# Mutating an antibody Fv against quinol monooxygenase

The target, quinol monooxygenase from Actinomycetes: MATIVSATWIAIEGHEGTVAESLQSLVEATHAEPGNLVYEVYVDDAEPRVFRIFEKYVDDDAFQAHIDSPHFSEYGTLGAIPHLEGRERRTFRAL

The starting Fv: VH: EVQLVESGGGLVQPGRSLRLSCAASGFTFSENPMHWVRQAPGKGLEWVSGIGASGKRIDYADSVKGRFTISRDNAKNSLYLQMNSLRAEDTALYYCAKPSFEEGPPPSITFYWGQGTLVTVSS VL: DIQMTQSPSSLSASVGDRVTITCRASQSVDNDLNWFQHKPGKAPKLLIYGASSLQSGVPSRFSGSGSGTDFTLTISSLQPEDFATYYCQQYFNFLRWTFGQGTKLEIK

Backbone model:
């Protein structure tokens, strides 16, 4: 049963570039995960500090493997997240 | 050298107000979110409020929401906490604090804290 | 709000003992968890950030593990200078932090 995630990351003003670079690396590495089906990042046209992340995994274990991965630690936990001043995450199931 | 210096604490009666200040130096204040954390006598650390770098995003602990207002003046490198309708349970040592990050292989996080300013709410 | 529950609330141990402190979040905080050491009259000291990363200058006897909702701080061989109160702190919801209630470590 697929795990669908919608996340929003809001960069600290002036840190947008660092967040974008970390996210670009995270996208590339996440696509190599055997359980990842979708990982796409978008920047809001009107607000360049706002990044939207749409994710799909084969199941909850695959999503947890993403969070536990070395690349999430490097580019997410240590790379991007310290440069945020806001984020939200919601999980979904396909209709 | 990062420095955070709190001031404005003191003895005040319940129902009154105090305004705390935190003077910051040694970093680009306008690019750094800031937080207030307090510790009541004999109790643990309690997060009070946080404010984003530009001052547009703000959040409060439920225990202080509606009574306390966090603000910042980036031109003066100063963080503030306006505390209204003070209660005995607001008695605490109040710290201003910030996370800080260092790029590099590997990247790392550090935290800077002020020395704290004591607020005593008592009849 | 994300609630953080530490266990135990206090403990006594001898120099050289292995000490384990746990922290449970009411919902997943991924790896966005810090461990602080706090001694009376001093500012809190960051030990572990991002669940498992050792802060520069912190002795290697300290380690952090876990992700999601369950986290552990371990001191592999307790030293006299390690008596303090230890706090976990989540920062998953960015500007809204939550500290655990603290664990007071006393050395026999």
């Amino acid at each position: 049963m697929a795990t669908i995630v919608s996340a929003t990351w809001i960069a600290i003003e002036g840190h947008e570039g660092t967040v974008a670079e970390s996210l670009q690396s995270l996208v590339e590495a996440t696509h190599a995960e055997p359980g990842n089906l979708v990982y796409e990042v978008y920047v809001d046209d009107a607000e360049p500090r706002v990044f939207r992340i749409f994710e799909k995994y084969v199941d909850d274990d695959a999503f947890q493997a993403h969070i536990d991965s070395p690349h999430f630690s490097e580019y997410g936990t240590l790379g991007a997240i310290p440069h945020l001043e806001g984020r939200e995450r919601r999980t979904f199931r396909a209709l | 050298e990062v420095q955070l210096v709190e001031s404005g604490g003191g003895l005040v009666q319940p129902g009154r107000s105090l305004r705390l200040s935190c003077a910051a130096s040694g970093f680009t204040f306008s690019e750094n979110p800031m937080h207030w954390v307090r510790q009541a006598p004999g109790k643990g650390l309690e997060w009070v409020s946080g404010i984003g770098a530009s001052g547009k995003r703000i959040d409060y602990a439920d225990s202080v929401k509606g009574r306390f207002t966090i603000s910042r003046d980036n031109a003066k490198n100063s963080l503030y906490l306006q505390m209204n309708s003070l209660r005995a349970e607001d008695t605490a040592l109040y710290y201003c604090a910030k996370p800080s990050f260092e790029e590099g292989p590997p990247p790392s996080i550090t935290f800077y804290w002020g020395q704290g300013t004591l607020v005593t709410v008592s009849s | 709000d994300i609630q953080m529950t530490q266990s135990p609330s206090s403990l006594s141990a001898s120099v050289g003992d292995r000490v384990t402190i746990t922290c449970r979040a009411s919902q997943s905080v991924d790896n966005d968890l810090n461990w602080f050491q706090h001694k009376p009259g001093k500012a809190p000291k960051l030990l572990i950030y991002g669940a498992s990363s050792l802060q520069s200058g912190v002795p290697s006897r300290f380690s952090g593990s876990g992700s999601g909702t369950d986290f552990t701080l371990t001191i592999s061989s307790l030293q006299p200078e390690d008596f303090a109160t230890y706090y976990c702190q989540q920062y998953f919801n960015f500007l809204r932090w939550t500290f655990g209630q603290g664990t007071k470590l006393e050395i026999k």

Antibody residues are labelled heavy or light, and all others belong to the target. Numbering runs sequentially along each chain, without an antibody scheme. All structures and outcomes here are computed, and none comes from an assay.

The site spans helix, strand and loop. The light chain meets helical Gln64, Ile67, Asp68, Thr77, Leu78 and Ile81, along with a basic strand patch at Arg87 and Arg89. The heavy chain lies mainly over Ile10, Ile12, Pro82, His83 and Glu85. Each step is compared with the parent sequence, meaning the best design so far.

## Step 1: Leucine in place of heavy Phe101

In the leucine variant, the predicted hold on the target is about unchanged. In CDR-H3, phenylalanine rests against Pro82 and His83. Leucine keeps only Pro82, which heavy Ile109 stops touching. An aromatic ring appears dispensable, but with no gain, the parent stays.

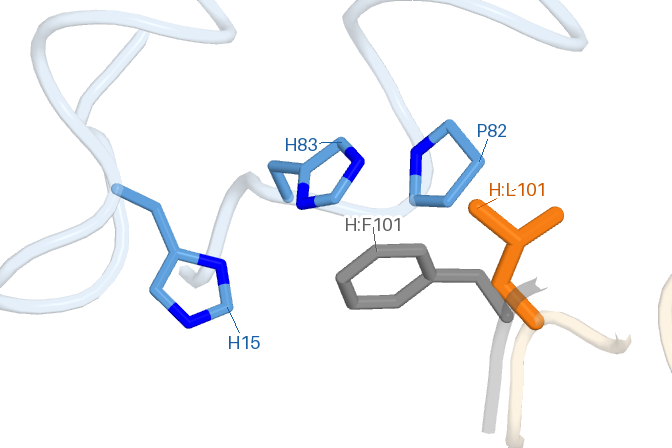
Leucine in place of heavy Phe101, with the old side chain gray, the new one orange, and target His15, Pro82 and His83 blue. The close-ups each come from a single predicted structure, whose polar contacts are dashed; the text goes by what most predictions agree on, which may be fewer bonds.

## Step 2: Lysine in place of heavy Gly52

Predicted binding after this mutation is far weaker. The CDR-H2 glycine just grazes Glu85, so lysine might seem a natural partner for that acid. However, the variant cannot be placed reliably on the target. Lack of room is a plausible cause, though only an inference.

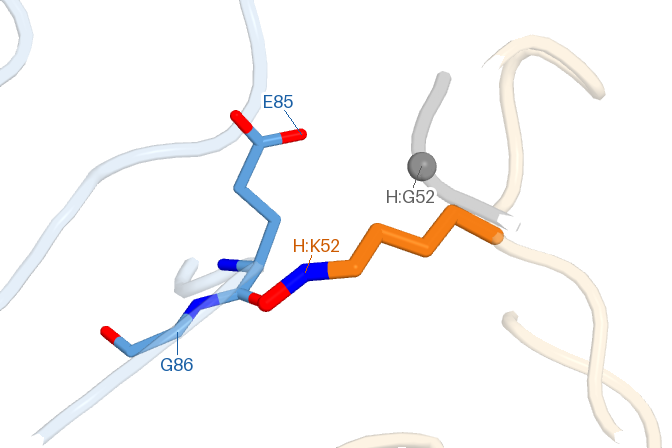
Lysine in place of heavy Gly52, with target Glu85 and Gly86.

## Step 3: Leucine in place of light Asp32

Set against the parent sequence, this variant is predicted to bind about equally well. The CDR-L1 aspartate contacts Ile81 and forms a salt bridge with Arg87, while leucine retains only Ile81. Nonpolar packing may offset the lost charge pair. Aspartate stays.

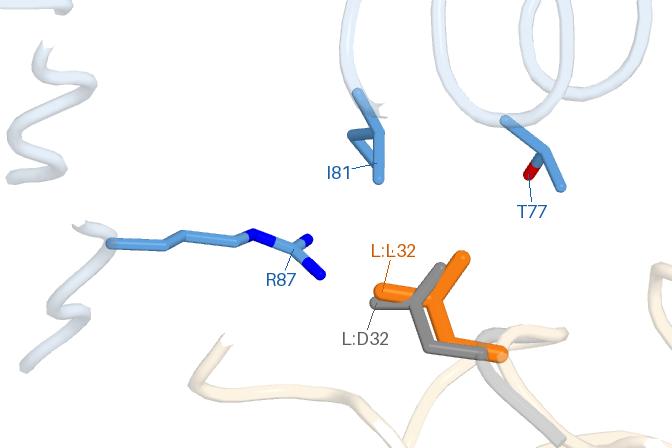
Leucine in place of light Asp32, with target Thr77, Ile81 and Arg87.

## Step 4: Serine in place of heavy Lys56

With serine here, the modelled hold is stronger. The CDR-H2 lysine has no lasting target contact, and serine only brushes Arg49, so direct contacts explain little. A short side chain may simply suit the loop better. This variant becomes the parent sequence.

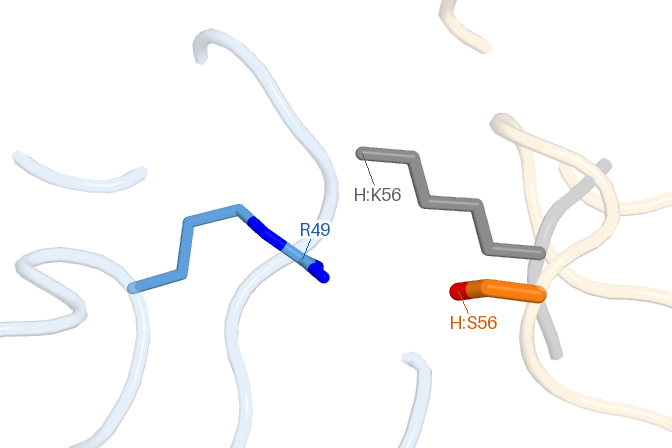
Serine in place of heavy Lys56, with target Arg49.

## Step 5: Glycine in place of heavy Pro33

Binding after this mutation is expected to be weaker. Proline in CDR-H1 sits against Ile12, whereas glycine makes no consistent contact and probably loosens the loop. A new hydrogen bond from light Ser28 to Arg89 apparently fails to compensate.

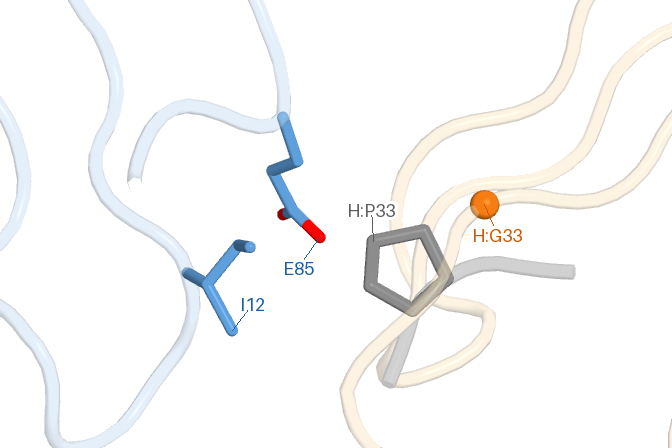
Glycine in place of heavy Pro33, with target Ile12 and Glu85.

## Step 6: Tyrosine in place of heavy Phe101

Compared with the parent sequence, the tyrosine variant has far better predicted binding. Phenylalanine touches Pro82 and His83, yet tyrosine keeps only His83, so the contacts do not account for the gain. The hydroxyl may suit a partly exposed, polar setting. Tyrosine is carried forward.

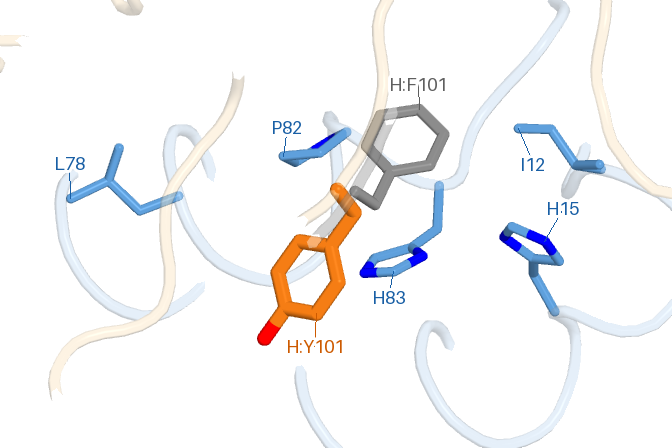
Tyrosine in place of heavy Phe101, with target Ile12, His15, Leu78, Pro82 and His83.

## Step 7: Leucine in place of heavy Pro99

In this variant, the computed hold is far weaker. Neither residue steadily touches the target, but other contacts shift. Heavy Tyr101 leaves His83, heavy Ile109 leaves Pro82, and the backbone of heavy Glu31 loses its hydrogen bond to His15, while heavy Pro107 picks up Leu78. Proline likely holds CDR-H3 in shape.

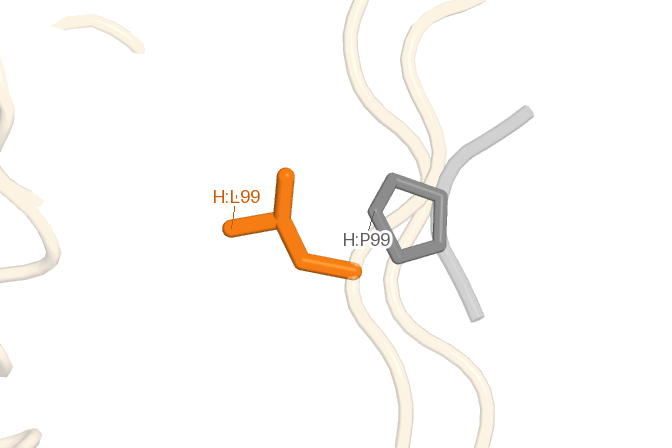
Leucine in place of heavy Pro99, with no target residue near enough to show.

## Step 8: Proline in place of light Phe94

Predicted binding after this mutation is far stronger. The CDR-L3 phenylalanine spreads across Ile81, Leu84, Glu85, Gly86 and Arg87, while proline covers just Leu84 through Gly86. Light Asp32 gains contact with Ile81 and light Leu95 with Glu85, although light Phe92 loses its backbone hydrogen bond to Arg87. The compact, rigid ring may let nearby residues settle closer. Proline joins the parent sequence.

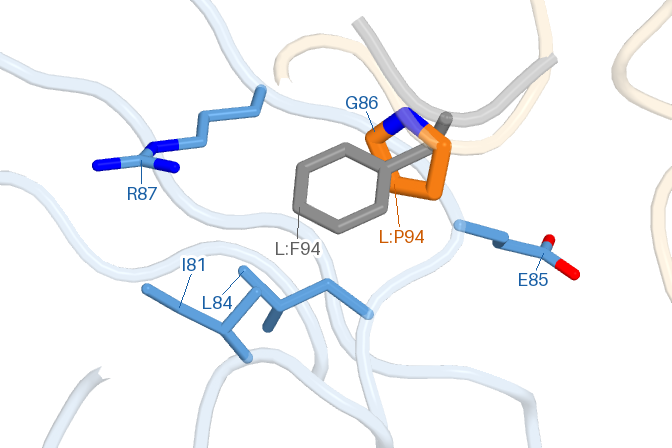
Proline in place of light Phe94, with target Ile81 and Leu84 through Arg87.

## Step 9: Arginine in place of heavy Ser54

Against the parent sequence, this variant's computed binding is roughly equivalent. The CDR-H2 serine hydrogen-bonds to Glu13. Arginine lies against that glutamate without forming a salt bridge, which looks like an even trade. Serine stays.

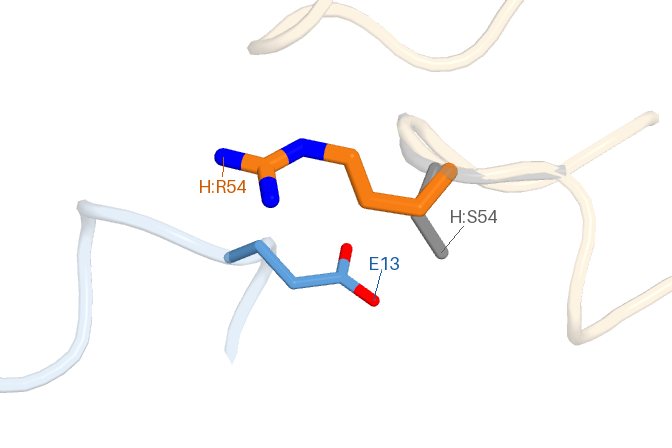
Arginine in place of heavy Ser54, with target Glu13.

## Step 10: Leucine in place of light Asn93

With leucine here, the predicted hold is essentially unchanged. Either side chain only skims Arg87 from CDR-L3, so the added hydrophobic surface probably has little to bury against. Light Pro94 gains contact with Arg87, but the mutation is not kept.

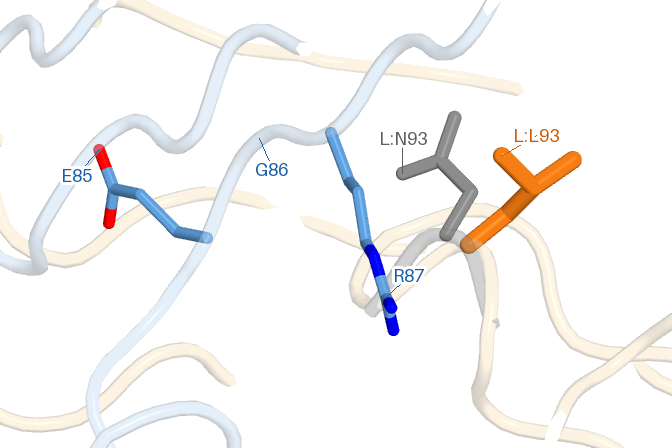
Leucine in place of light Asn93, with target Glu85, Gly86 and Arg87.

## Step 11: Aspartate in place of light Phe92

Modelled binding after this mutation is far weaker. The CDR-L3 phenylalanine lies against Arg87 and Arg89, and aspartate swaps that packing for salt bridges to the same residues. Arginine's flat, charged group pairs well with aromatic rings, while a carboxylate must shed water to make its bridges. The ring is probably worth more here than an opposite charge.

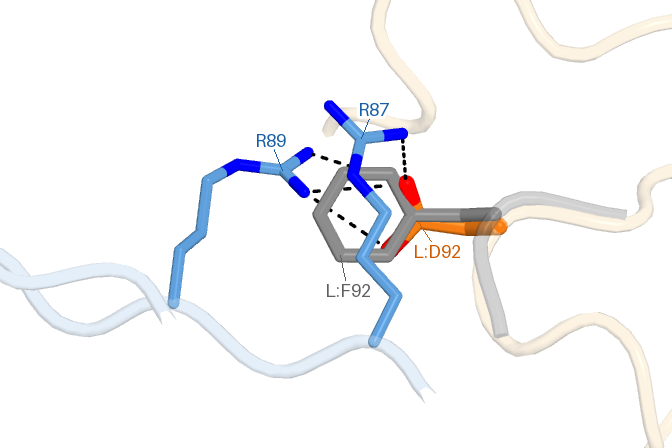
Aspartate in place of light Phe92, with target Arg87 and Arg89.

## Step 12: Arginine in place of heavy Ser56

Weighed against the parent sequence, the arginine variant comes out about level in predicted binding. Serine lightly touches Glu13 and Arg49. Arginine forms a salt bridge with Glu13 but brings its positive charge near Arg49, so attraction and repulsion may cancel. Serine remains.

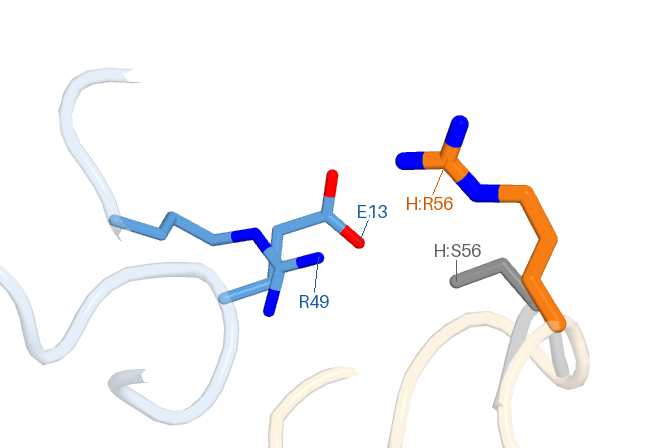
Arginine in place of heavy Ser56, with target Glu13 and Arg49.

## Step 13: Methionine in place of heavy Tyr101

In the methionine variant, the expected hold is about the same. Tyrosine contacts His83, and flexible methionine reaches Pro82 as well. Neither ring nor hydroxyl therefore seems essential, and the contacts leave open why these residues fare better than phenylalanine. Tyrosine stays.

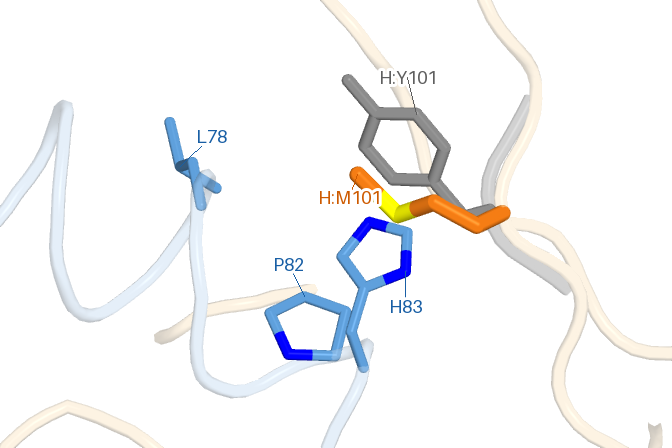
Methionine in place of heavy Tyr101, with target Leu78, Pro82 and His83.

## Step 14: Arginine in place of heavy Gly52

Binding after this mutation is predicted to be far weaker. Where glycine scarcely meets Glu85, arginine presses against Ile10 and Glu85 and approaches the like-charged Arg49. Heavy Arg57 loses its packing on Glu85 and its hydrogen bond to that residue's backbone, and heavy Glu31 loses its bond to His15.

New contacts from heavy Pro33 to Glu85 and light Tyr91 to Ile81 do not make up the difference. Taken with the lysine result, this suggests that a long, positive side chain disrupts this spot.

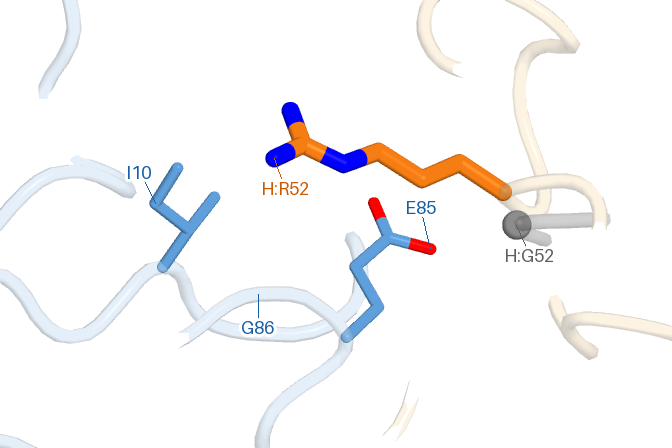
Arginine in place of heavy Gly52, with target Ile10, Glu85 and Gly86.

## Step 15: Lysine in place of light Phe92

Relative to the parent sequence, the lysine variant has far worse computed binding. The ring's packing against Arg87 and Arg89 disappears, and a positive charge lands near Arg89. Repulsion may contribute, but since aspartate also does poorly, losing the ring is the likely common cause.

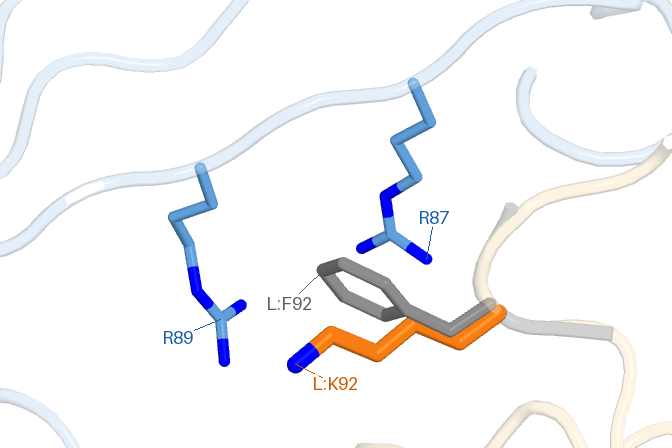
Lysine in place of light Phe92, with target Arg87 and Arg89.

## The resulting design and what this target wants

The best design carries serine in place of heavy Lys56, tyrosine in place of heavy Phe101 and proline in place of light Phe94. It is predicted to bind far better than the starting Fv, with a confidently modelled interface.

Its sequence: VH: EVQLVESGGGLVQPGRSLRLSCAASGFTFSENPMHWVRQAPGKGLEWVSGIGASGSRIDYADSVKGRFTISRDNAKNSLYLQMNSLRAEDTALYYCAKPSYEEGPPPSITFYWGQGTLVTVSS VL: DIQMTQSPSSLSASVGDRVTITCRASQSVDNDLNWFQHKPGKAPKLLIYGASSLQSGVPSRFSGSGSGTDFTLTISSLQPEDFATYYCQQYFNPLRWTFGQGTKLEIK

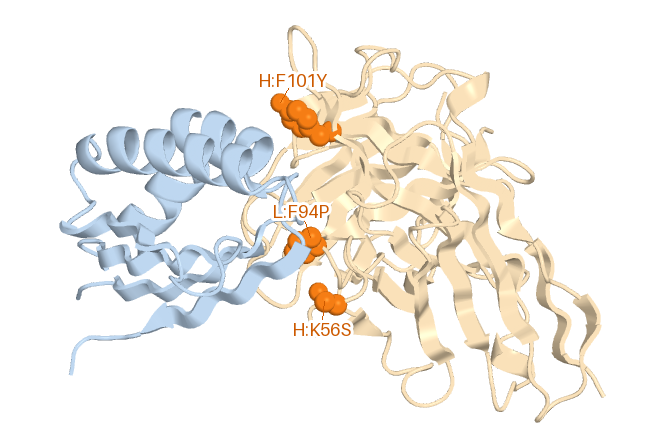
The final complex, with the target pale blue, the binder pale orange and the mutated side chains as orange spheres.

On the light chain, the predictions favor an aromatic ring at light 92 against Arg87 and Arg89, and a compact proline at light 94 over Leu84 through Gly86. Light Asp30 and light Asp32 supply salt bridges to the basic patch, though the latter is replaceable by leucine. Light Asn31, light Tyr49 and light Ser67 contact the helical part of the site but remain untested.

On the heavy chain, they favor tyrosine or methionine at heavy 101 beside His83, proline at heavy 33 against Ile12, and proline at heavy 99, probably for loop shape. Heavy 52 does best as glycine, and serine beats lysine at heavy 56, where arginine does about as well as serine.

The predictions argue against replacing those heavy-chain prolines, putting a long basic residue at heavy 52, or trading light Phe92 for either charge. None of the mutations that adds a salt bridge improves predicted binding, so protect packing and loop shape before pursuing charge pairs.